# Changes to a nanobody against a C-type lectin domain

The target was a C-type lectin domain-containing protein from Percomorphaceae fish: MILLLFLFSLALGAPSESPSDGNEVTLQCDDHRVKLLRGSCPPFWYSFNGRCYKYVATHMSWADAELYCVSQRANLVSIHSREEEEFVKSLIKNFDHAQRYTWIGLSDLHKEGRWMWSDGCAVSFTHWNAGEPNNGLGGKTEHCVHSIGDLNKWNDQQCSLNLPSVCATRINCP

The starting binder was a 113-residue nanobody: DVQLQASGGGSVQAGGSLRLSCVASQNILDFLEVGWYRQVPGSQRERVALIIEDQKLYAGSVEGRFTISRDNAKNSIYLQMNNLKPEDSAVYYCRASGKGEYWGQGTQVTVSS

A model of the two together, with the target as the first chain:
């Protein structure tokens, strides 16, 4: 009984403290008590409100990160609410305690100042850092969007920067 | 609290060079992003050059002419500005961010024709 409970506890968060094993994981370094649940998602994808999400630690350009997500039948994450943003923040923090800059699916590559999600959903929720986007009319090189450190805010940046990313499965857009 | 001290500005003729320095009061490795911005009166502050995880990024208008670097032992960030143009005239600010956000006081660069 005690050994089985210990094994269940280890399986939920331990066999490596590896966040990538696909099982339920409790966040260790945050007051957030969000548990990452796989649910019906594939291994290493985590569920939130009927959508599956994956943290991709490999540093890639925005375009390469999008292509990787597409190879997984997903896109770079679109974020449609504060609640979804908090989940994505928790996902990132589970795999990266430093909460390094992380690509999301927002860009204005088609037309400067016209922000679009790579999955085609309408942009209704945004959480720009103060003074962002600051590449408006003058900054032709900063068309891609990443989270800042703690996911409270977003920043536009050169798309060639190599960053980790979050993929999310496609949904019917809100 | 982190303090950033910018220096090295001045007046030069077009085609000249300047080197800006920014000294941090604590370990510069603690930041996710360090870099230089500039501002002309009446305009928004714009990014000039950044270091993010050892990757260097430049505004298109300065690429090939400006070089950002840092010296972790001296807690310092540098901007080497070569082949200066009148359009480069601005107040230059260093910034450290990603864990908090901190700005230097600025240093004036004036490039005359």
């Amino acid at each position: 009984m005690i050994l089985l409970l210990f094994l269940f506890s280890l399986a939920l968060g331990a066999p490596s403290e590896s966040p990538s094993d696909g099982n339920e994981v409790t966040l260790q370094c945050d007051d957030h008590r969000v548990k990452l649940l796989r649910g019906s998602c594939p291994p290493f994808w985590y569920s939130f409100n009927g959508r599956c999400y994956k943290y991709v630690a490999t540093h890639m350009s925005w375009a390469d990160a999008e292509l990787y997500c597409v190879s997984q039948r997903a896109n770079l994450v679109s974020i449609h609410s504060r609640e979804e943003e908090e989940f994505v923040k928790s996902l990132i923090k589970n795999f990266d305690h430093a909460q390094r800059y992380t690509w999301i699916g927002l860009s204005d590559l088609h037309k400067e100042g016209r922000w679009m999600w790579s999955d085609g959903c309408a942009v209704s929720f945004t959480h720009w850092n103060a003074g962002e986007p600051n590449n408006g009319l003058g900054g032709k090189t900063e068309h891609c969007v990443h989270s800042i450190g703690d996911l409270n805010k977003w920043n536009d940046q050169q798309c060639s920067l190599n960053l980790p990313s979050v993929c999310a499965t496609r949904i019917n857009c809100p | 609290d982190v303090q950033l001290q910018a220096s090295g500005g001045g007046s030069v003729q077009a085609g000249g060079s300047l080197r800006l320095s920014c000294v941090a009061s604590q370990n510069i490795l603690d930041f996710l992003e360090v870099g230089w911005y500039r501002q002309v009166p009446g305009s928004q502050r714009e990014r000039v050059a950044l270091i993010i995880e050892d990757q260097k990024l430049y505004a298109g208008s300065v690429e090939g002419r400006f070089t950002i670097s840092r010296d972790n032992a001296k807690n310092s960030i540098y901007l080497q500005m070569n082949n200066l143009k009148p359009e480069d005239s601005a107040v230059y600010y260093c910034r450290a961010s990603g864990k908090g956000e901190y700005w230097g006081q600025g240093t004036q660069v004036t490039v005359s024709s």

Numbering is sequential along each chain, rather than by antibody convention. All structures and outcomes were computed, and none was measured.

The site consisted largely of loops beside a short strand. Target Tyr101 met the binder's CDR1, while Gln157, Gln158, Leu161 and Asn162 lay under CDR2. Acidic target residues Glu132, Glu142 and Asp156 faced the binder's framework Arg47. Each candidate was compared with the parent sequence, meaning the best design up to that point.

## Leu50Trp/Leu57Phe

Leu50Trp/Leu57Phe brought a large predicted loss in binding. In CDR2, Leu50 had grazed target Gln157, and Leu57 had rested against Gln157, Gln158 and Leu161. The candidate could not be placed reliably, perhaps because either ring, or both, crowded the interface.

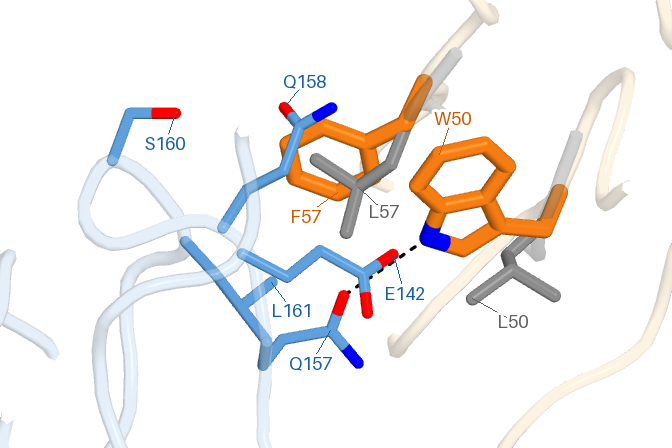
Leu50Trp/Leu57Phe near target Gln157, Gln158 and Leu161, with old side chains gray, new ones orange and target residues blue. Only one of the repeated predictions is pictured each time, with dashes for its possible hydrogen bonds; the discussion ignores those that don't recur across predictions.

## Ser97His

Ser97His was classed as enhancing predicted affinity. The CDR3 serine had scarcely reached target Tyr101, whereas histidine hydrogen-bonded to it and lay against Ile148, suggesting a better fit. This candidate became the parent sequence.

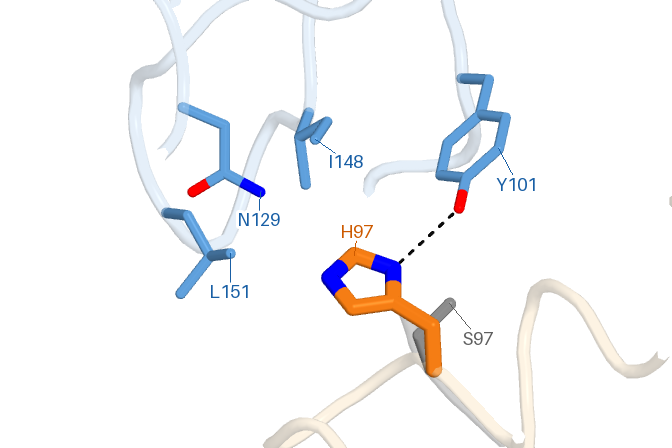
Ser97His with target Tyr101 and Ile148.

## His97Met

With His97Met, the target was expected to be held about as tightly. Methionine exchanged the contacts with target Tyr101 and Ile148 for one with Leu151, so nonpolar packing may have offset the lost hydrogen bond. His97 stayed.

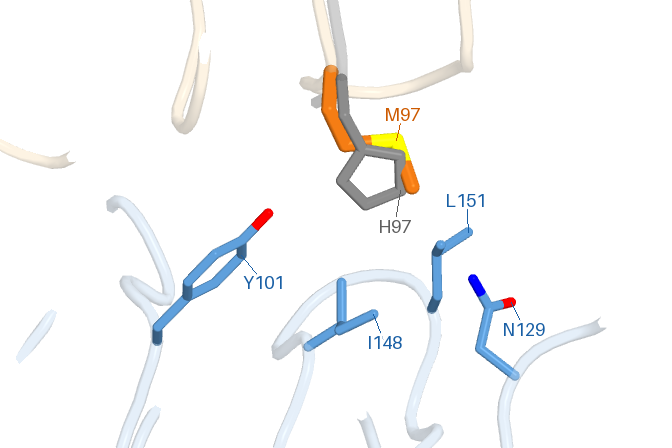
His97Met with target Tyr101, Ile148 and Leu151.

## Leu57Asp

Leu57Asp strongly disfavored binding in the model. Leucine had nestled among target Leu137, Gln157, Gln158 and Leu161, but aspartate gave no dependable complex. A short, charged side chain probably suited this partly hydrophobic surface poorly.

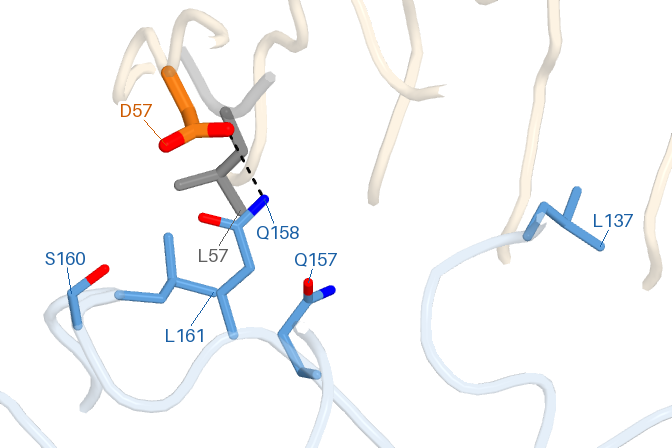
Leu57Asp with target Leu137, Gln157, Gln158 and Leu161.

## Gln55Ile

Gln55Ile was predicted to be a much weaker binder. The CDR2 glutamine had lain along target Leu161 and Asn162, hydrogen-bonding to the latter's backbone. Isoleucine's side chain cannot form that bond, which may explain why its complex was uncertain.

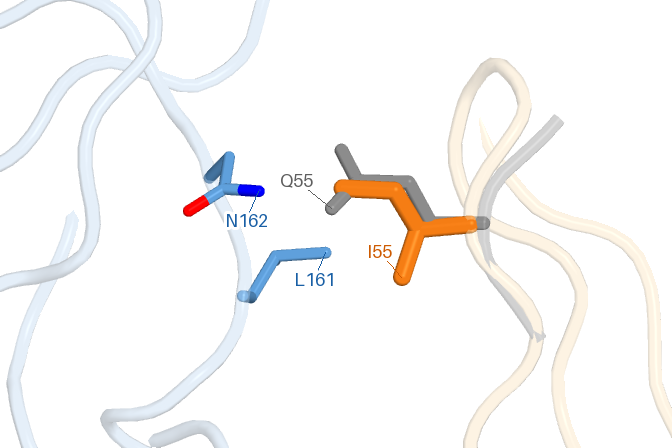
Gln55Ile, overlaid on the parent sequence's pose, beside target Leu161 and Asn162.

## Glu33Phe

With Glu33Phe, the candidate plausibly bound far worse, according to the prediction. The CDR1 glutamate had both pressed against target Tyr101 and hydrogen-bonded to it. Phenylalanine offered bulk without a polar group, and no convincing binding arrangement emerged.

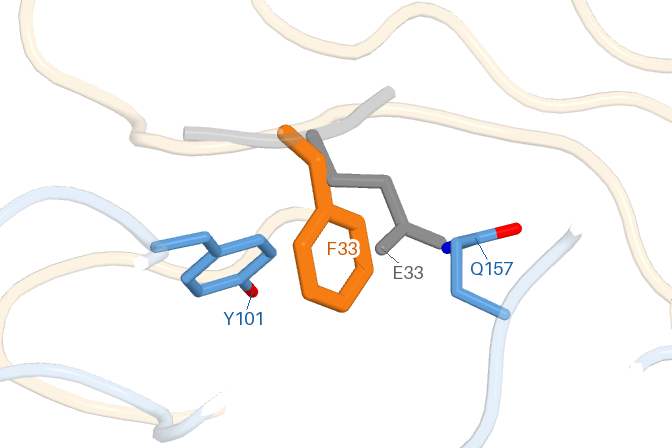
Glu33Phe near target Tyr101 and Gln157.

## Glu33Asp/Leu57Tyr

Glu33Asp/Leu57Tyr produced a large computed loss, with no reliable placement. Aspartate kept the charge but may have fallen short of target Tyr101, while tyrosine may have crowded target Gln158 and Leu161. The two effects could not be separated.

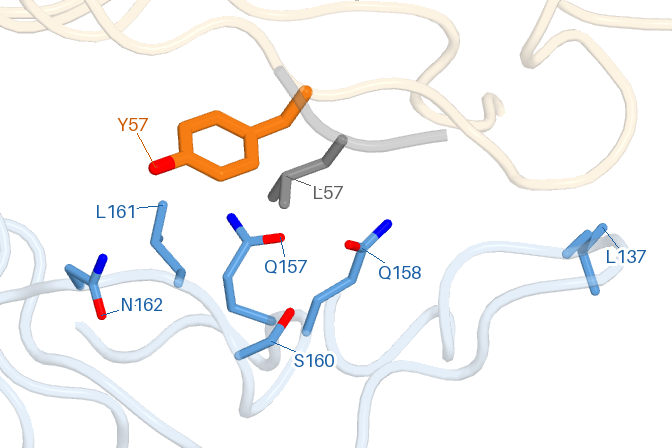
Leu57Tyr near target Gln157, Gln158 and Leu161.

## His97Thr

His97Thr was classed as roughly neutral for predicted affinity. Threonine only brushed target Tyr101, giving up the hydrogen bond and the Ile148 contact, and binder Arg47 lost a hydrogen bond to target Asn134. The contacts did not explain why threonine matched histidine when serine had not. His97 was retained.

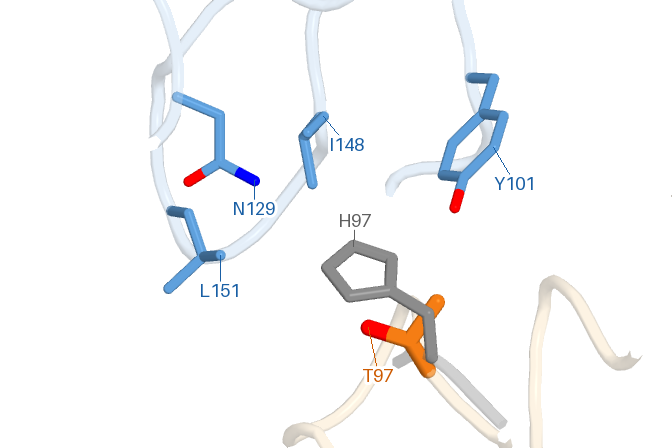
His97Thr with target Tyr101 and Ile148.

## Gln55Ser

With Gln55Ser, the target was expected to be held much more weakly, and the complex was again uncertain. Serine is polar, but was probably too short to cover target Leu161 and reach the Asn162 backbone as glutamine had.

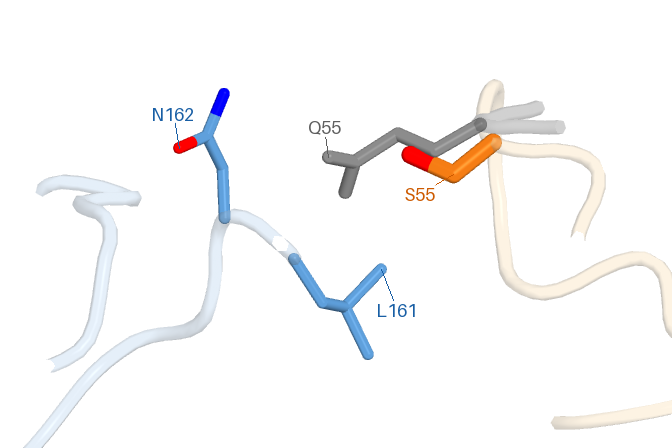
Gln55Ser beside target Leu161 and Asn162.

## Gly98His

Gly98His favored binding in the model. The CDR3 glycine had skimmed target Asp150, and histidine made no lasting contact. However, the backbone of binder Gly100 gained a hydrogen bond to Asp150, and binder Arg47 gained a salt bridge to target Glu142. The benefit seemed indirect, perhaps arising from loop shape. This candidate became the parent sequence.

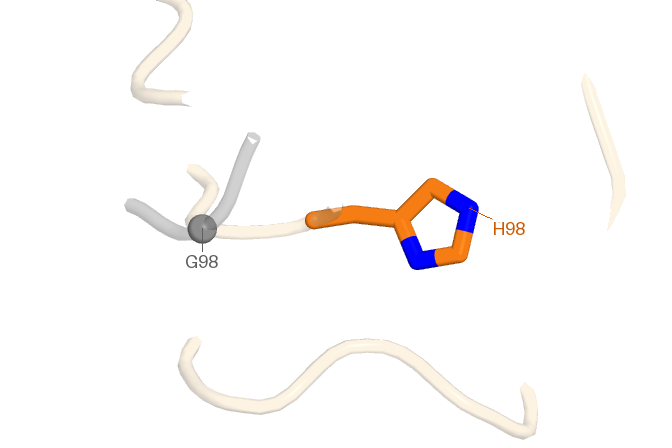
Gly98His, with no target residue close enough to draw.

## Glu33Val

Glu33Val was predicted to be a far weaker binder. Valine still touched target Tyr101 but could not hydrogen-bond to it. Binder Leu32 shifted from Tyr101 to target Ala98, His97 lost its Tyr101 bond, and Arg47 lost its Glu142 bridge. A new bond from the binder's Lys99 backbone to target Asp150 evidently did not compensate. Glutamate's bond may have helped position the neighboring contacts.

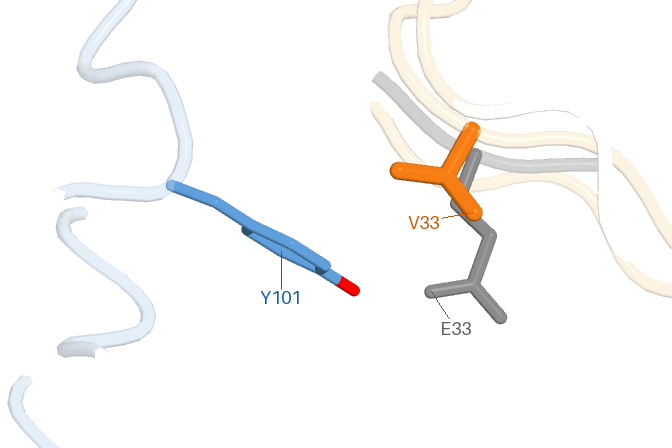
Glu33Val beside target Tyr101.

## Tyr58Val/Gly100Tyr

With Tyr58Val/Gly100Tyr, the modelled candidate plausibly bound worse. Valine in CDR2 preserved the backbone hydrogen bond to target Gln158, but tyrosine in CDR3 lost glycine's backbone bond to target Asp150. Binder Ala59 also left target Leu137, although Arg47 gained a bridge to Asp156. Glycine's flexibility may have mattered, but neither change was tested alone.

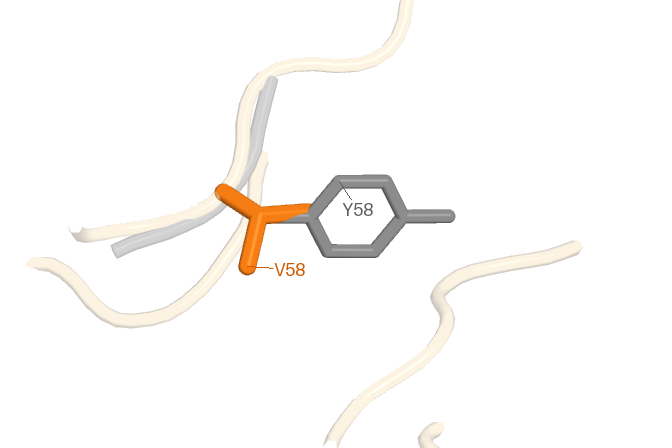
Tyr58Val, with no target residue near enough to show.

## Tyr58Glu

Tyr58Glu gave approximate parity in predicted binding. The bond to target Gln158 persisted, and binder Arg47 gained a salt bridge to target Asp156. Because position 58 bonded through its backbone, its side chain probably mattered little. Tyr58 was kept.

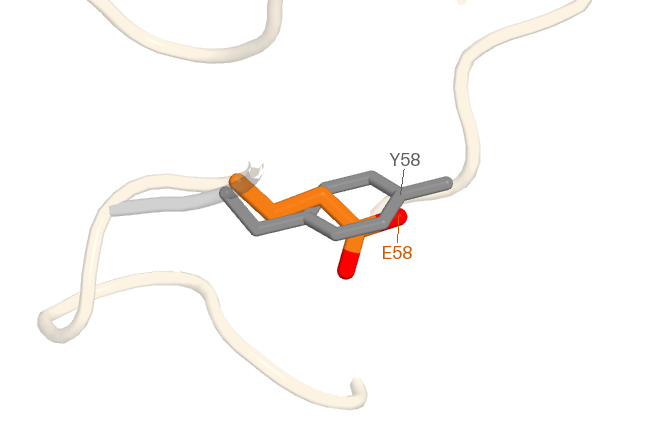
Tyr58Glu, with no target residue within drawing range.

## Leu32Arg/Leu57Ala

Leu32Arg/Leu57Ala was classed as sharply reducing predicted affinity. In CDR1, Leu32 had rested on target Arg100 and Tyr101. Arginine kept the Tyr101 contact, bridged to Asp150 and bonded to the Ala98 and Gln99 backbones. Alanine, however, retained only a faint touch on target Gln158.

The binder shifted. Its Glu53 and His98 gained bonds, but Glu33 lost target Tyr101 and Arg47 lost target Glu132. The new polar contacts apparently could not replace the original fit, though neither change could be blamed alone.

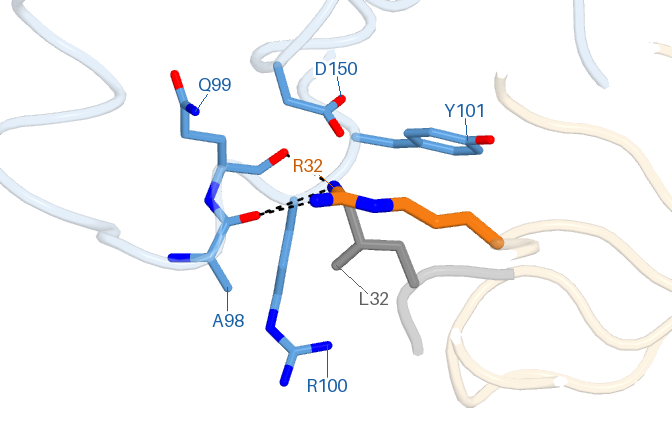
Leu32Arg with target Ala98, Gln99, Arg100, Tyr101 and Asp150.

## Val34Thr/Ala59Trp

With Val34Thr/Ala59Trp, the target was expected to be held more tightly. CDR1 position 34 made no persistent contact before or after. In CDR2, alanine had touched target Leu137, whereas tryptophan spread over Glu142 and Gln158 and hydrogen-bonded to Glu142. Its broad ring and NH donor offered a plausible explanation, although threonine may have contributed. Both changes entered the parent sequence.

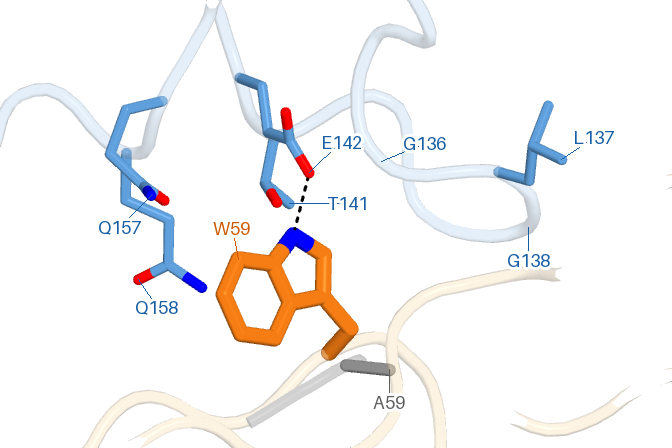
Ala59Trp with target Leu137, Glu142 and Gln158.

## Ile52Leu

Ile52Leu strongly disfavored modelled binding. The CDR2 isoleucine had fitted against target Tyr101 and Leu161, but leucine yielded no trustworthy complex. Since the two are isomers, branching probably mattered here as well as hydrophobicity.

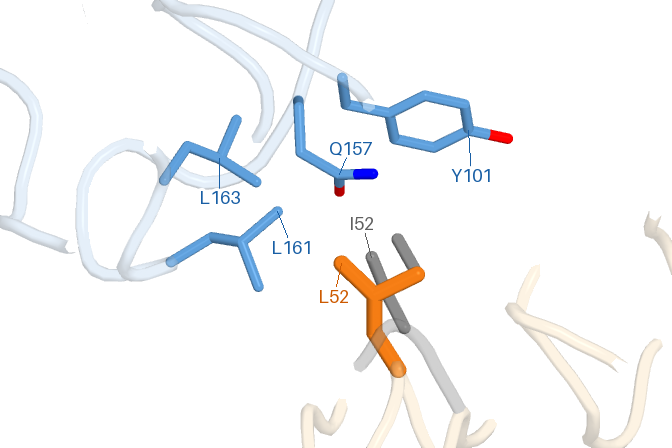
Ile52Leu with target Tyr101 and Leu161.

## Leu50Ile

Leu50Ile was predicted to be a much weaker binder. Both side chains merely grazed target Gln157, so the contacts did not explain the loss.

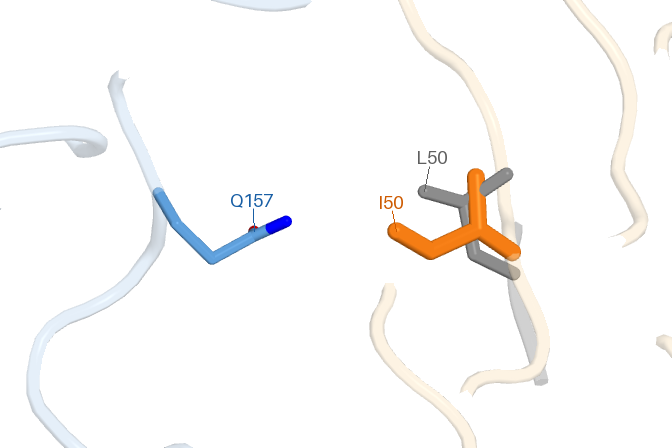
Leu50Ile beside target Gln157.

## Glu53Met

With Glu53Met, the candidate plausibly bound far worse in the computation. The CDR2 glutamate had hydrogen-bonded to target His59 and formed a salt bridge with target Arg100. Methionine only lay against Arg100 and Leu163, suggesting that this basic patch needed a charged or polar partner. The binder's CDR3 also lost contacts with target Asp150 and Asn129.

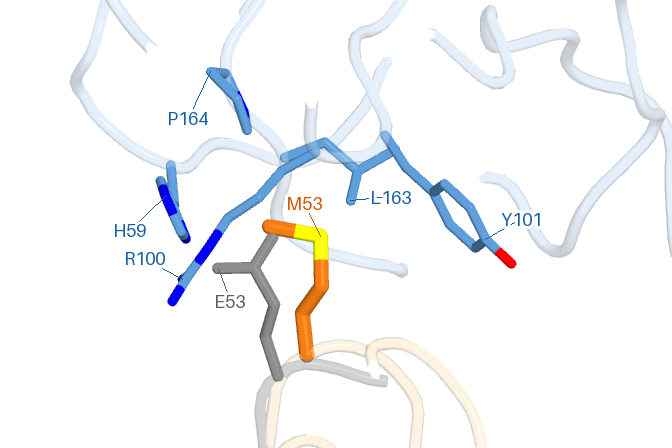
Glu53Met with target His59, Arg100 and Leu163.

## The resulting design

The best design combined Val34Thr, Ala59Trp, Ser97His and Gly98His. It was predicted to bind far better than the starting nanobody, with a confidently modelled interface.

Its sequence was: DVQLQASGGGSVQAGGSLRLSCVASQNILDFLETGWYRQVPGSQRERVALIIEDQKLYWGSVEGRFTISRDNAKNSIYLQMNNLKPEDSAVYYCRAHHKGEYWGQGTQVTVSS

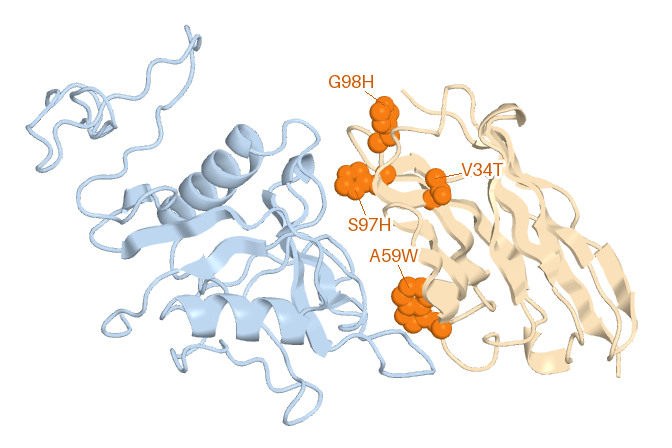
The final complex, with the target pale blue, the binder pale orange and the changed side chains as orange spheres.

## What the target wanted

The predictions favored precisely shaped hydrophobic side chains at binder Ile52 and Leu57, around target Tyr101, Gln158 and Leu161. They also favored long polar side chains: binder Glu33 for target Tyr101, Glu53 for target His59 and Arg100, and Gln55 for the target Asn162 backbone. Binder Arg47 supplied positive charge to target Glu132 and Glu142, although it was never varied.

Around this core, the predictions favored binder Trp59, introduced together with Thr34, and a CDR3 containing His98, with the Gly100 backbone bonded to target Asp150. Binder position 97 accepted histidine, methionine or threonine, and position 58 accepted tyrosine or glutamate.

The changes to avoid were those that removed polar groups at binder positions 33, 53 or 55, shortened Gln55, or put an acidic residue at 57. Even exchanging leucine and isoleucine, at 50 or 52, carried a large predicted cost.